# Reviewing an antibody Fv against a helical face of PTS subunit IIA

This site asks a binder to cover exposed methionine, tryptophan and aliphatic side chains while accommodating the polar and charged groups beside them. It lies on helices of subunit IIA of a PTS lactose/cellobiose transporter from Bacillota.

Target sequence: MSNNEYLTSISMKIIWHSGNARTKANKALDELAEHKFDRAKELMEEARNEIILAHQAQTKIIQEEASGEHYEPSLLFSHAQDTLMTIMSELNITEKLIMLFETLENKR

Starting Fv: VH: QVQLQESGPGLVKPSQTLSLTCSFSGFSIANLDSAEGWIRQPSGKGLEWLAHIFAGDLAFYNPSLKSRLTISKDTSKNQVSLKITSVTAADTAVYFCAHQNLFDRNINYWGQGTLVTVSS VL: DIQMTQSTSSLSASVGDRVTITCRASQSINGRFNWYQQKPGKAVKLLIYYATSLASGVPSRFSGSGSGTDYTLTISSLQQEDFATYFCQQNSFKSSTFGQGTKLEIK

Modelled complex:
Amino acid sequence: MSNNEYLTSISMKIIWHSGNARTKANKALDELAEHKFDRAKELMEEARNEIILAHQAQTKIIQEEASGEHYEPSLLFSHAQDTLMTIMSELNITEKLIMLFETLENKR
Amino acid sequence: QVQLQESGPGLVKPSQTLSLTCSFSGFSIANLDSAEGWIRQPSGKGLEWLAHIFAGDLAFYNPSLKSRLTISKDTSKNQVSLKITSVTAADTAVYFCAHQNLFDRNINYWGQGTLVTVSS
Amino acid sequence: DIQMTQSTSSLSASVGDRVTITCRASQSINGRFNWYQQKPGKAVKLLIYYATSLASGVPSRFSGSGSGTDYTLTISSLQQEDFATYFCQQNSFKSSTFGQGTKLEIK
Repeated sequence: MSNNEYLTSISMKIIWHSGNARTKANKALDELAEHKFDRAKELMEEARNEIILAHQAQTKIIQEEASGEHYEPSLLFSHAQDTLMTIMSELNITEKLIMLFETLENKR
Repeated sequence: QVQLQESGPGLVKPSQTLSLTCSFSGFSIANLDSAEGWIRQPSGKGLEWLAHIFAGDLAFYNPSLKSRLTISKDTSKNQVSLKITSVTAADTAVYFCAHQNLFDRNINYWGQGTLVTVSS
Repeated sequence: DIQMTQSTSSLSASVGDRVTITCRASQSINGRFNWYQQKPGKAVKLLIYYATSLASGVPSRFSGSGSGTDYTLTISSLQQEDFATYFCQQNSFKSSTFGQGTKLEIK
């Protein structure tokens, strides 16, 4: 597999796992709306596991370049990185929302 | 509105190459966050996944058929194509194209299907 | 290869019945799990995505459950228009596999 084909495969793998993470976070928000806090937290752990897989793929490319491997510039890889960072931010916000709503529920 | 339309030969002789095209409207297949694929259904039988393709021409195939299958994208024509080489009567089926968005939680579109018959 | 097994090929039920259709994967699914409805002469319709999420425009009497290897489609009160064949699908990054289908017949 050429370096360009490999980079394309990694890029799509990042996008695939990031999409899975976002879907699980959206389901966690649906559970939160029904006051199912433990279930929402479980879904967020699953979402984090998907992000770990996406982040590992990204990190591998970065480390290979730092050690001398050459990859042609790729807009697809840049898009994949942007996607991962955006979805990580959504997960961070979703976790904070779960915590805040659980706190508000307990104060009632 | 998103529409998918399959186009194919209807009748193909054994040993020939079957070529199918899926035309998309209401959505651009140049989108980096989608995958397009082909599924077939022989008469009275179940659904069989054939292939799907991501951005950058990254494609994956049903392992039992992969030596005979080629999926490709033409983003300028907004079309996805499938070729099946060396066809036999076992390749007679209704062929569907499909689209999935990798982030939209409920977008998954199928065409209406096109019948291909392999017969002398 | 992940194989999807729908152990029941045909089911008969009456309007108003609660109907359960099952699907078993040969190994735990790391990808997406979907349920589809297919009526004769009509397009294949997505009912459930990600095992439990109801697709847009699908009646609330349909629901999905399960994880790992065991998945269930439930119709809480069967209607005349629910006569169809139902397929499960695993959809992963490198492949996809469908169950054999369960034909639901209404009396």

All structures and binding effects here are computed, not measured. Binder residues are marked heavy or light, and unmarked residues belong to the target. Numbering runs sequentially along each chain. Each variant is compared with its parent, the best design up to that point.

## 1. Light Ser53→Asn

Light Ser53, in CDR-L2, only grazes target Lys27. Put simply, the mutation is predicted to make the Fv stick more tightly, and it is carried forward.

The asparagine rests against Lys27, and light Tyr50 gains a hydrogen bond to Glu50. The longer side chain probably closes a gap that serine leaves open.

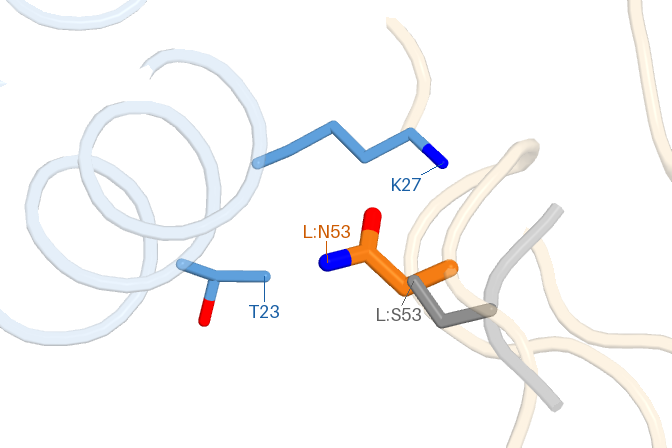
Light Ser53→Asn beside target Thr23 and Lys27, with the old side chain gray, the new one orange and target residues blue. Only one of the repeated predictions is pictured each time, with dashes for its possible hydrogen bonds; a bond that most other predictions lack is treated as absent in the text.

## 2. Heavy Asp33→Phe and heavy Phe54→Leu

Heavy Asp33, in CDR-H1, lies against His79 and hydrogen-bonds to it, while heavy Phe54, in CDR-H2, covers Met12 and Trp16. Our model suggests that the pair severely hinders recognition of the target, so the parent stays.

No reliable binding geometry emerges. Phenylalanine cannot supply the hydrogen bond to His79, a plausible cause, but the two mutations are not separated.

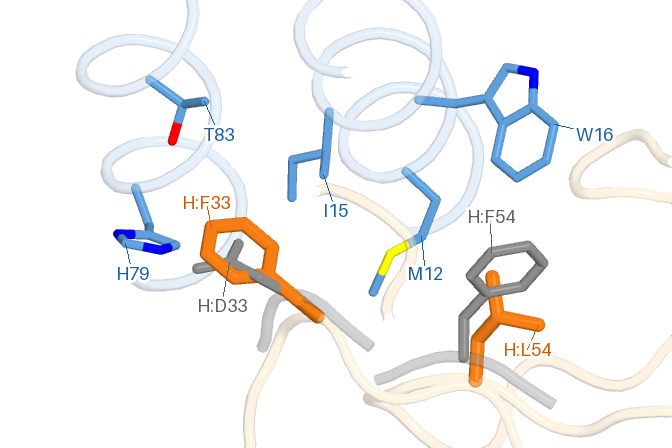
Heavy Asp33→Phe and Phe54→Leu with target Met12, Ile15, Trp16, His79 and Thr83.

## 3. Heavy Phe54→Val, heavy Phe103→Leu and light Phe93→Tyr

Heavy Phe54 contacts Met12 and Trp16, heavy Phe103 in CDR-H3 meets Thr83, and light Phe93 in CDR-L3 spans Met12, Lys13 and Trp16. This variant is a keeper: it is predicted to bind better and becomes the parent.

Heavy Val54 retains only Met12, heavy Leu103 reaches both Ile15 and Thr83, and light Tyr93 keeps the same partners. Nearby, heavy Ala55 meets Leu76 and heavy Arg105 meets Gly19. Smaller side chains may let the heavy loops settle closer, though no single mutation can take the credit.

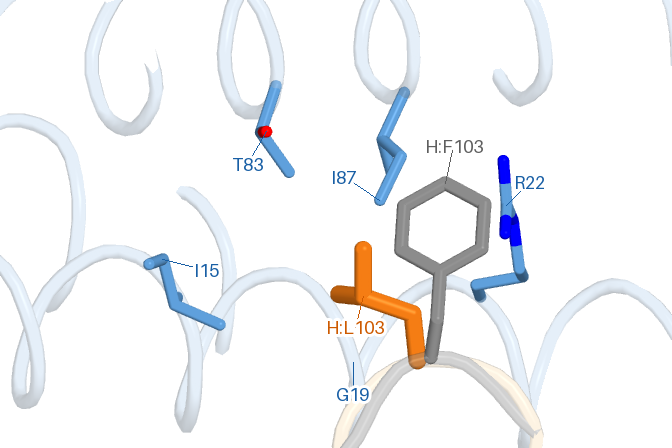
Heavy Phe103→Leu with target Ile15, Gly19, Arg22, Thr83 and Ile87.

## 4. Light Asn53→Ser and light Ser92→Gly

Light Asn53 leans on Lys27, and light Ser92, in CDR-L3, on Trp16. In terms of predicted binding, the pair is a step backward from the parent and is dropped.

Both shorter residues now only brush their partners. This fits the preference for asparagine in variant 1, although the glycine's share of the loss is unknown.

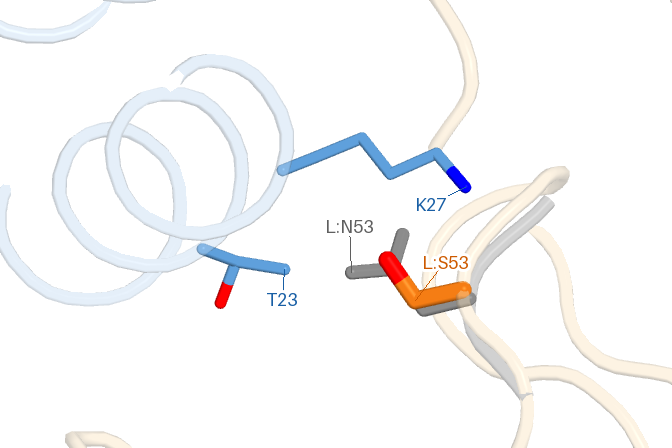
Light Asn53→Ser with target Thr23 and Lys27.

## 5. Light Arg32→Tyr

Light Arg32, in CDR-L1, lies against Trp16 and forms a salt bridge with Glu50. Computed against the parent, the outcome is negative for binding, so arginine stays.

Tyrosine contacts Asn20 and hydrogen-bonds to Glu50, but leaves Trp16. A neutral hydrogen bond apparently does not make up for the charge pair and the tryptophan contact.

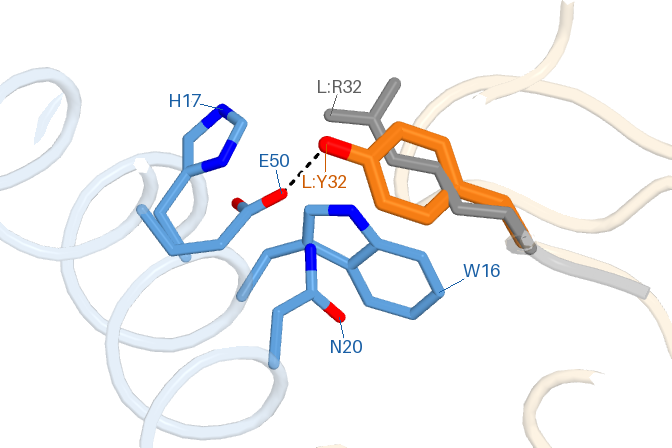
Light Arg32→Tyr with target Trp16, His17, Asn20 and Glu50.

## 6. Heavy Leu103→Asp and light Asn53→Trp

Heavy Leu103 sits against Ile15 and Thr83, and light Asn53 against Lys27. If these mutations were made, binding would probably be badly compromised. Neither is kept.

The aspartate only skims Ile15, Gly19 and Arg22. The tryptophan spreads over Thr23, Lys24, Lys27 and Leu43, while light Arg32 loses its salt bridge. Stripping water from a carboxylate beside a nonpolar patch is a likely cost, but the bulky tryptophan may also disturb the fit.

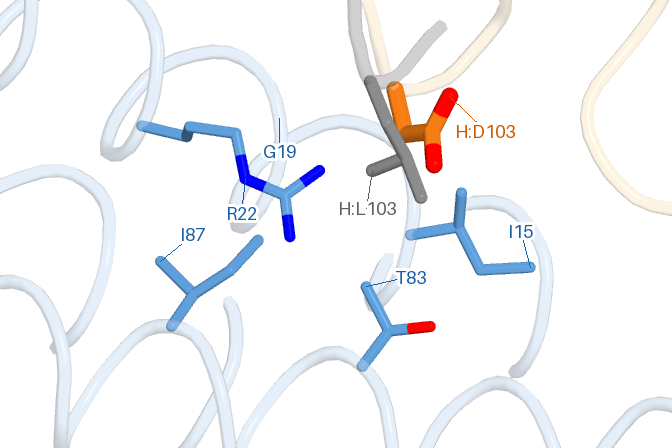
Heavy Leu103→Asp with target Ile15, Gly19, Arg22, Thr83 and Ile87.

## 7. Heavy Asp33→Ile, light Arg32→Gln and light Asn53→Ser

In the parent, heavy Asp33 hydrogen-bonds to His79, light Arg32 engages Glu50 and Trp16, and light Asn53 contacts Lys27. Put simply, the combination is expected to make the Fv stick far less tightly, and it is set aside.

Isoleucine still touches His79 but has no hydrogen bond, glutamine keeps Trp16 without the salt bridge, and serine hardly reaches Lys27. Several weakened interactions probably add up.

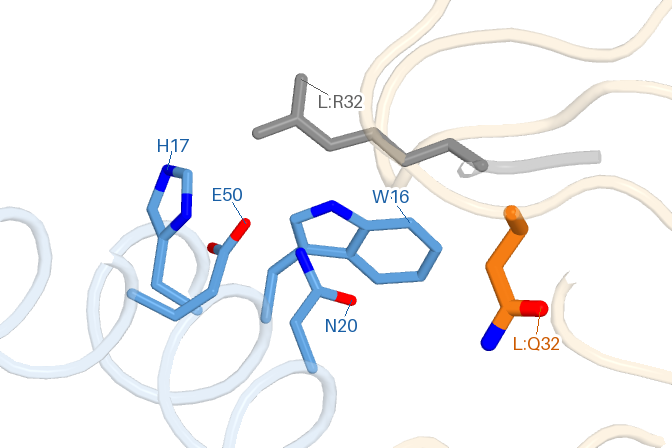
Light Arg32→Gln with target Trp16, His17, Asn20 and Glu50.

## 8. Heavy Asp33→Glu and light Tyr93→Ser

Heavy Asp33 bonds to His79, and light Tyr93 covers Met12, Lys13 and Trp16. Our model suggests that these mutations greatly hinder recognition, so the parent stands.

The complex is too uncertain for its contacts to be read. Glutamate keeps the charge but may overshoot His79, while serine removes a broad packing surface. Either could be responsible.

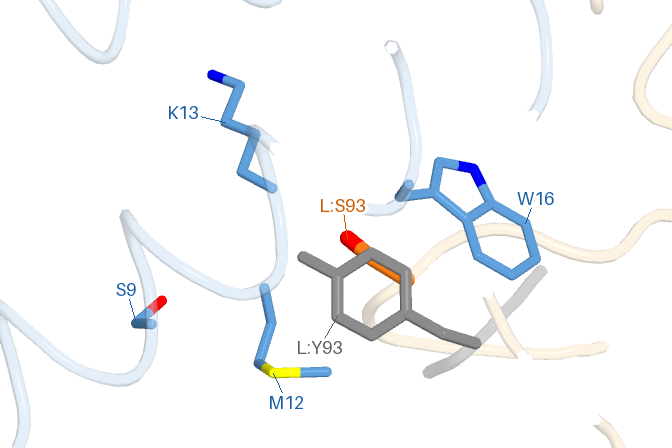
Light Tyr93→Ser with target Ser9, Met12, Lys13 and Trp16.

## 9. Heavy Val54→Tyr

Heavy Val54 touches Met12. The tyrosine variant brings no predicted gain and no loss, so valine remains.

The ring also contacts Met12, and small gains and losses appear elsewhere. This position seems to have room for extra bulk without rewarding it.

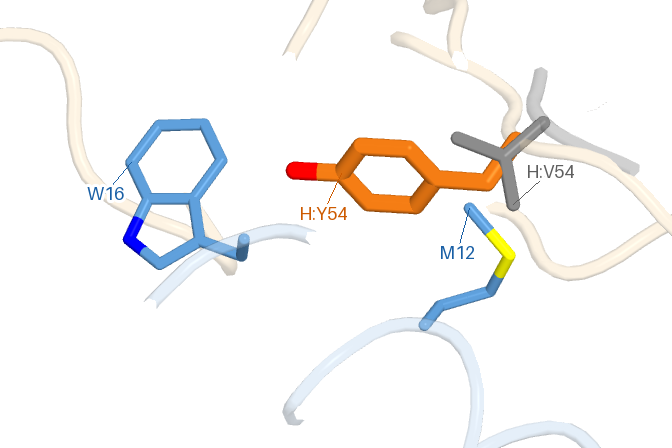
Heavy Val54→Tyr with target Met12 and Trp16.

## 10. Heavy Arg105→Lys and light Arg32→Leu

Heavy Arg105, in CDR-H3, runs along Trp16, Gly19 and Asn20, hydrogen-bonding to Asn20 and the Trp16 backbone. Light Arg32 touches Trp16 and pairs with Glu50. In terms of modelled binding, this is a large step backward, and the parent is retained.

Lysine reproduces the contacts of heavy Arg105, whereas light Leu32 finds no stable partner, and heavy Leu102 loses Ile15. Together with variant 5, this points toward the loss of light Arg32, though the lysine is not shown to be harmless.

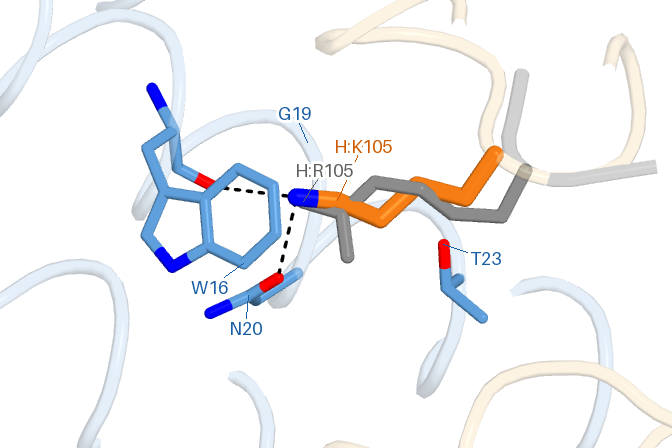
Heavy Arg105→Lys with target Trp16, Gly19, Asn20 and Thr23.

## 11. Light Tyr93→Leu and light Lys94→Glu

Light Tyr93 lies across Met12, Lys13 and Trp16, while its neighbor, light Lys94, makes no lasting target contact. Computed against the parent, the outcome is positive for binding, and both mutations are carried forward.

Leucine keeps the same partners, and glutamate comes just within reach of Lys13. The aliphatic side chain may fit this patch better, and reversing the charge may relieve repulsion from Lys13, although no salt bridge appears.

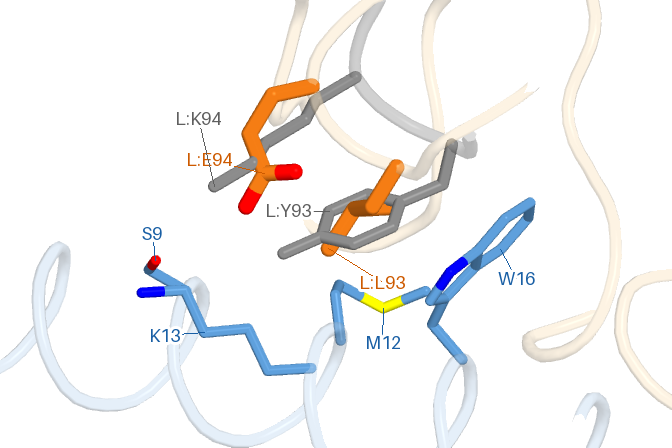
Light Tyr93→Leu and Lys94→Glu with target Ser9, Met12, Lys13 and Trp16.

## 12. Heavy Leu103→Thr

Heavy Leu103 contacts Ile15 and Thr83, and its backbone hydrogen-bonds to Arg22. If this mutation were made, binding would probably be about unchanged, so leucine stays.

Threonine keeps the backbone bond and shifts its contact to Gly19, while light Asn53 gains a hydrogen bond to the Thr23 backbone. These gains may offset the lost packing.

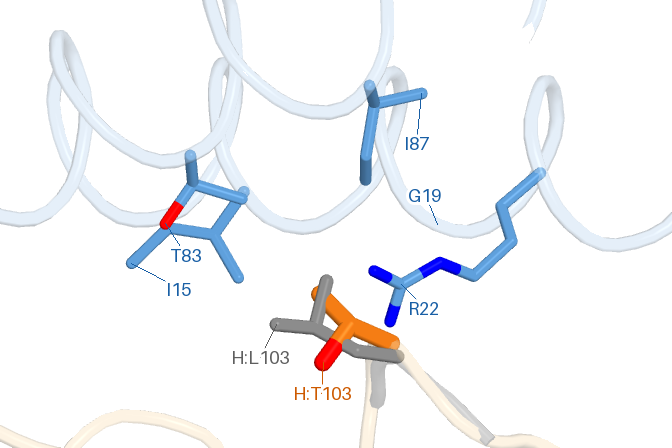
Heavy Leu103→Thr with target Ile15, Gly19, Arg22, Thr83 and Ile87.

## 13. Heavy Leu58→Tyr and light Tyr50→Thr

Heavy Leu58, in CDR-H2, touches Met12, and light Tyr50, in CDR-L2, lies along Asn20, Thr23 and Lys24. Put simply, the pair is predicted to loosen binding greatly, and it is dropped.

The Fv shifts on the target, with heavy Tyr58 meeting Asn4 and Thr8 and light Thr50 meeting Trp16. Heavy Leu32 and Ala55 lose Leu76, and heavy Leu102 loses Ile15. Adding a ring on one side while removing one from the other may unseat the interface.

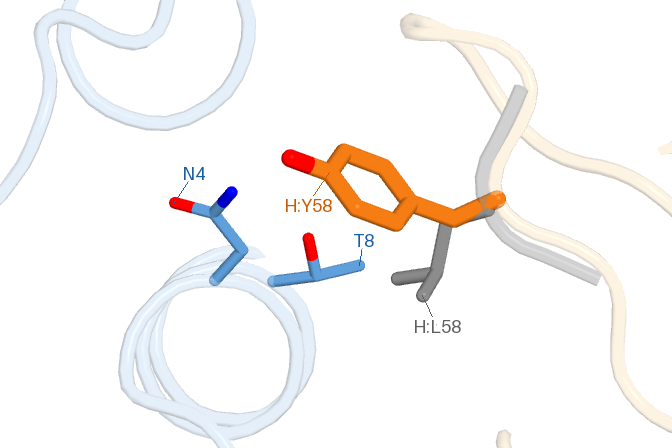
Heavy Leu58→Tyr with target Asn4 and Thr8, the old binder laid onto the new pose.

## 14. Heavy Leu32→Tyr, heavy Ala55→Tyr and light Thr52→Asp

Heavy Leu32, in CDR-H1, contacts Leu76 and His79, and heavy Ala55, in CDR-H2, contacts Met12 and Leu76. Light Thr52, in CDR-L2, hydrogen-bonds to Lys27 through its backbone. Our model suggests that the mutations together leave recognition essentially unaffected, and none is kept.

Heavy Tyr32 adds Leu75, heavy Tyr55 gives up Met12, and light Asp52 keeps the backbone bond while adding a salt bridge to Arg39. The new contacts may be too exposed to help much, or opposing effects may cancel.

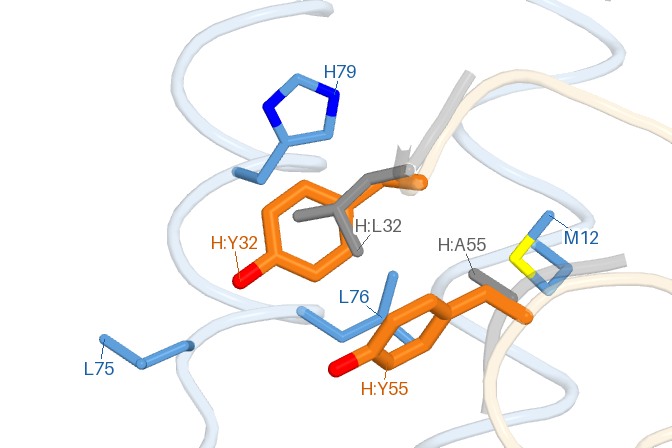
Heavy Leu32→Tyr and Ala55→Tyr with target Met12, Leu75, Leu76 and His79.

## 15. Light Leu93→Tyr

Light Leu93 covers Met12, Lys13 and Trp16, and this mutation restores tyrosine while retaining light Glu94. The variant is one to drop, as it is predicted to bind worse.

Tyrosine keeps those partners and even adds a hydrogen bond to the Ser9 backbone, so the contacts do not explain the loss. The comparison does isolate a preference for leucine in this background, leaving the glutamate's own contribution unknown.

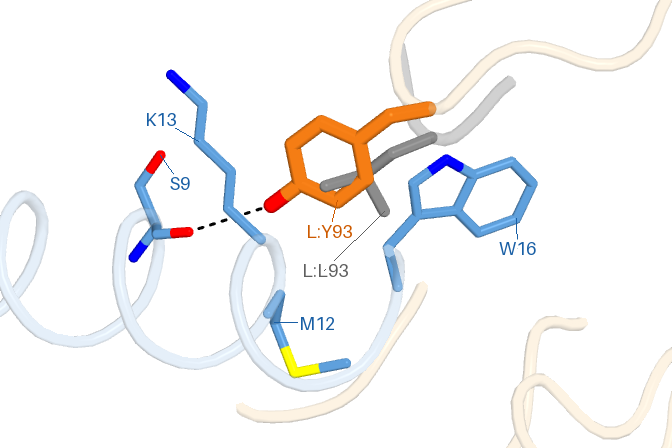
Light Leu93→Tyr with target Ser9, Met12, Lys13 and Trp16.

## What this target wants from a binder

Variant 11 is the best design, with a confidently modelled interface and far better predicted binding than the start. It carries heavy Phe54→Val and Phe103→Leu, plus light Ser53→Asn, Phe93→Leu and Lys94→Glu.

Final Fv: VH: QVQLQESGPGLVKPSQTLSLTCSFSGFSIANLDSAEGWIRQPSGKGLEWLAHIVAGDLAFYNPSLKSRLTISKDTSKNQVSLKITSVTAADTAVYFCAHQNLLDRNINYWGQGTLVTVSS VL: DIQMTQSTSSLSASVGDRVTITCRASQSINGRFNWYQQKPGKAVKLLIYYATNLASGVPSRFSGSGSGTDYTLTISSLQQEDFATYFCQQNSLESSTFGQGTKLEIK

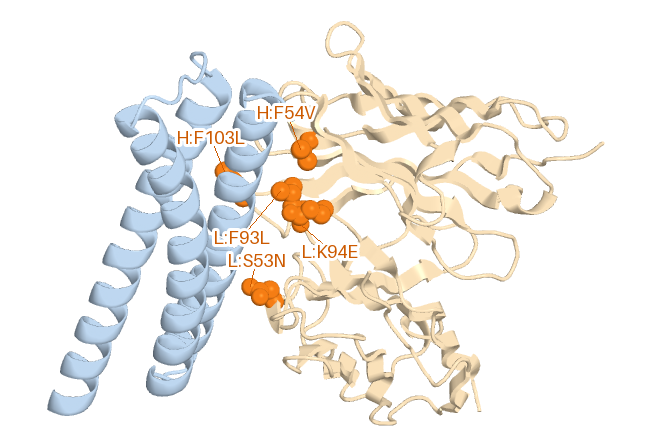
The whole final complex, with the target pale blue, the binder pale orange and side chains that differ from the start as orange spheres.

The predictions favor aliphatic cover over Met12, Ile15 and Trp16, supplied by heavy Val54, Leu58, Leu102 and Leu103 and light Leu93. Leucine outperforms tyrosine at light 93, whereas heavy 54 tolerates tyrosine and heavy 103 tolerates threonine.

Around that patch, they favor asparagine over serine at light 53, against Lys27, and arginine at light 32, although its Glu50 salt bridge is not among the final model's contacts. Heavy Asp33 bonds to His79, heavy Arg105 to Asn20 and the Trp16 backbone, and light Tyr50 lies along Asn20, Thr23 and Lys24. These look worth preserving, but each is only ever replaced alongside other mutations.

With the same caveat, the predictions argue against aspartate at heavy 103, tyrosine at heavy 58 and very small residues at light 92 or 93. Overall, they favor a close aliphatic fit with its polar partners intact over added aromatic bulk.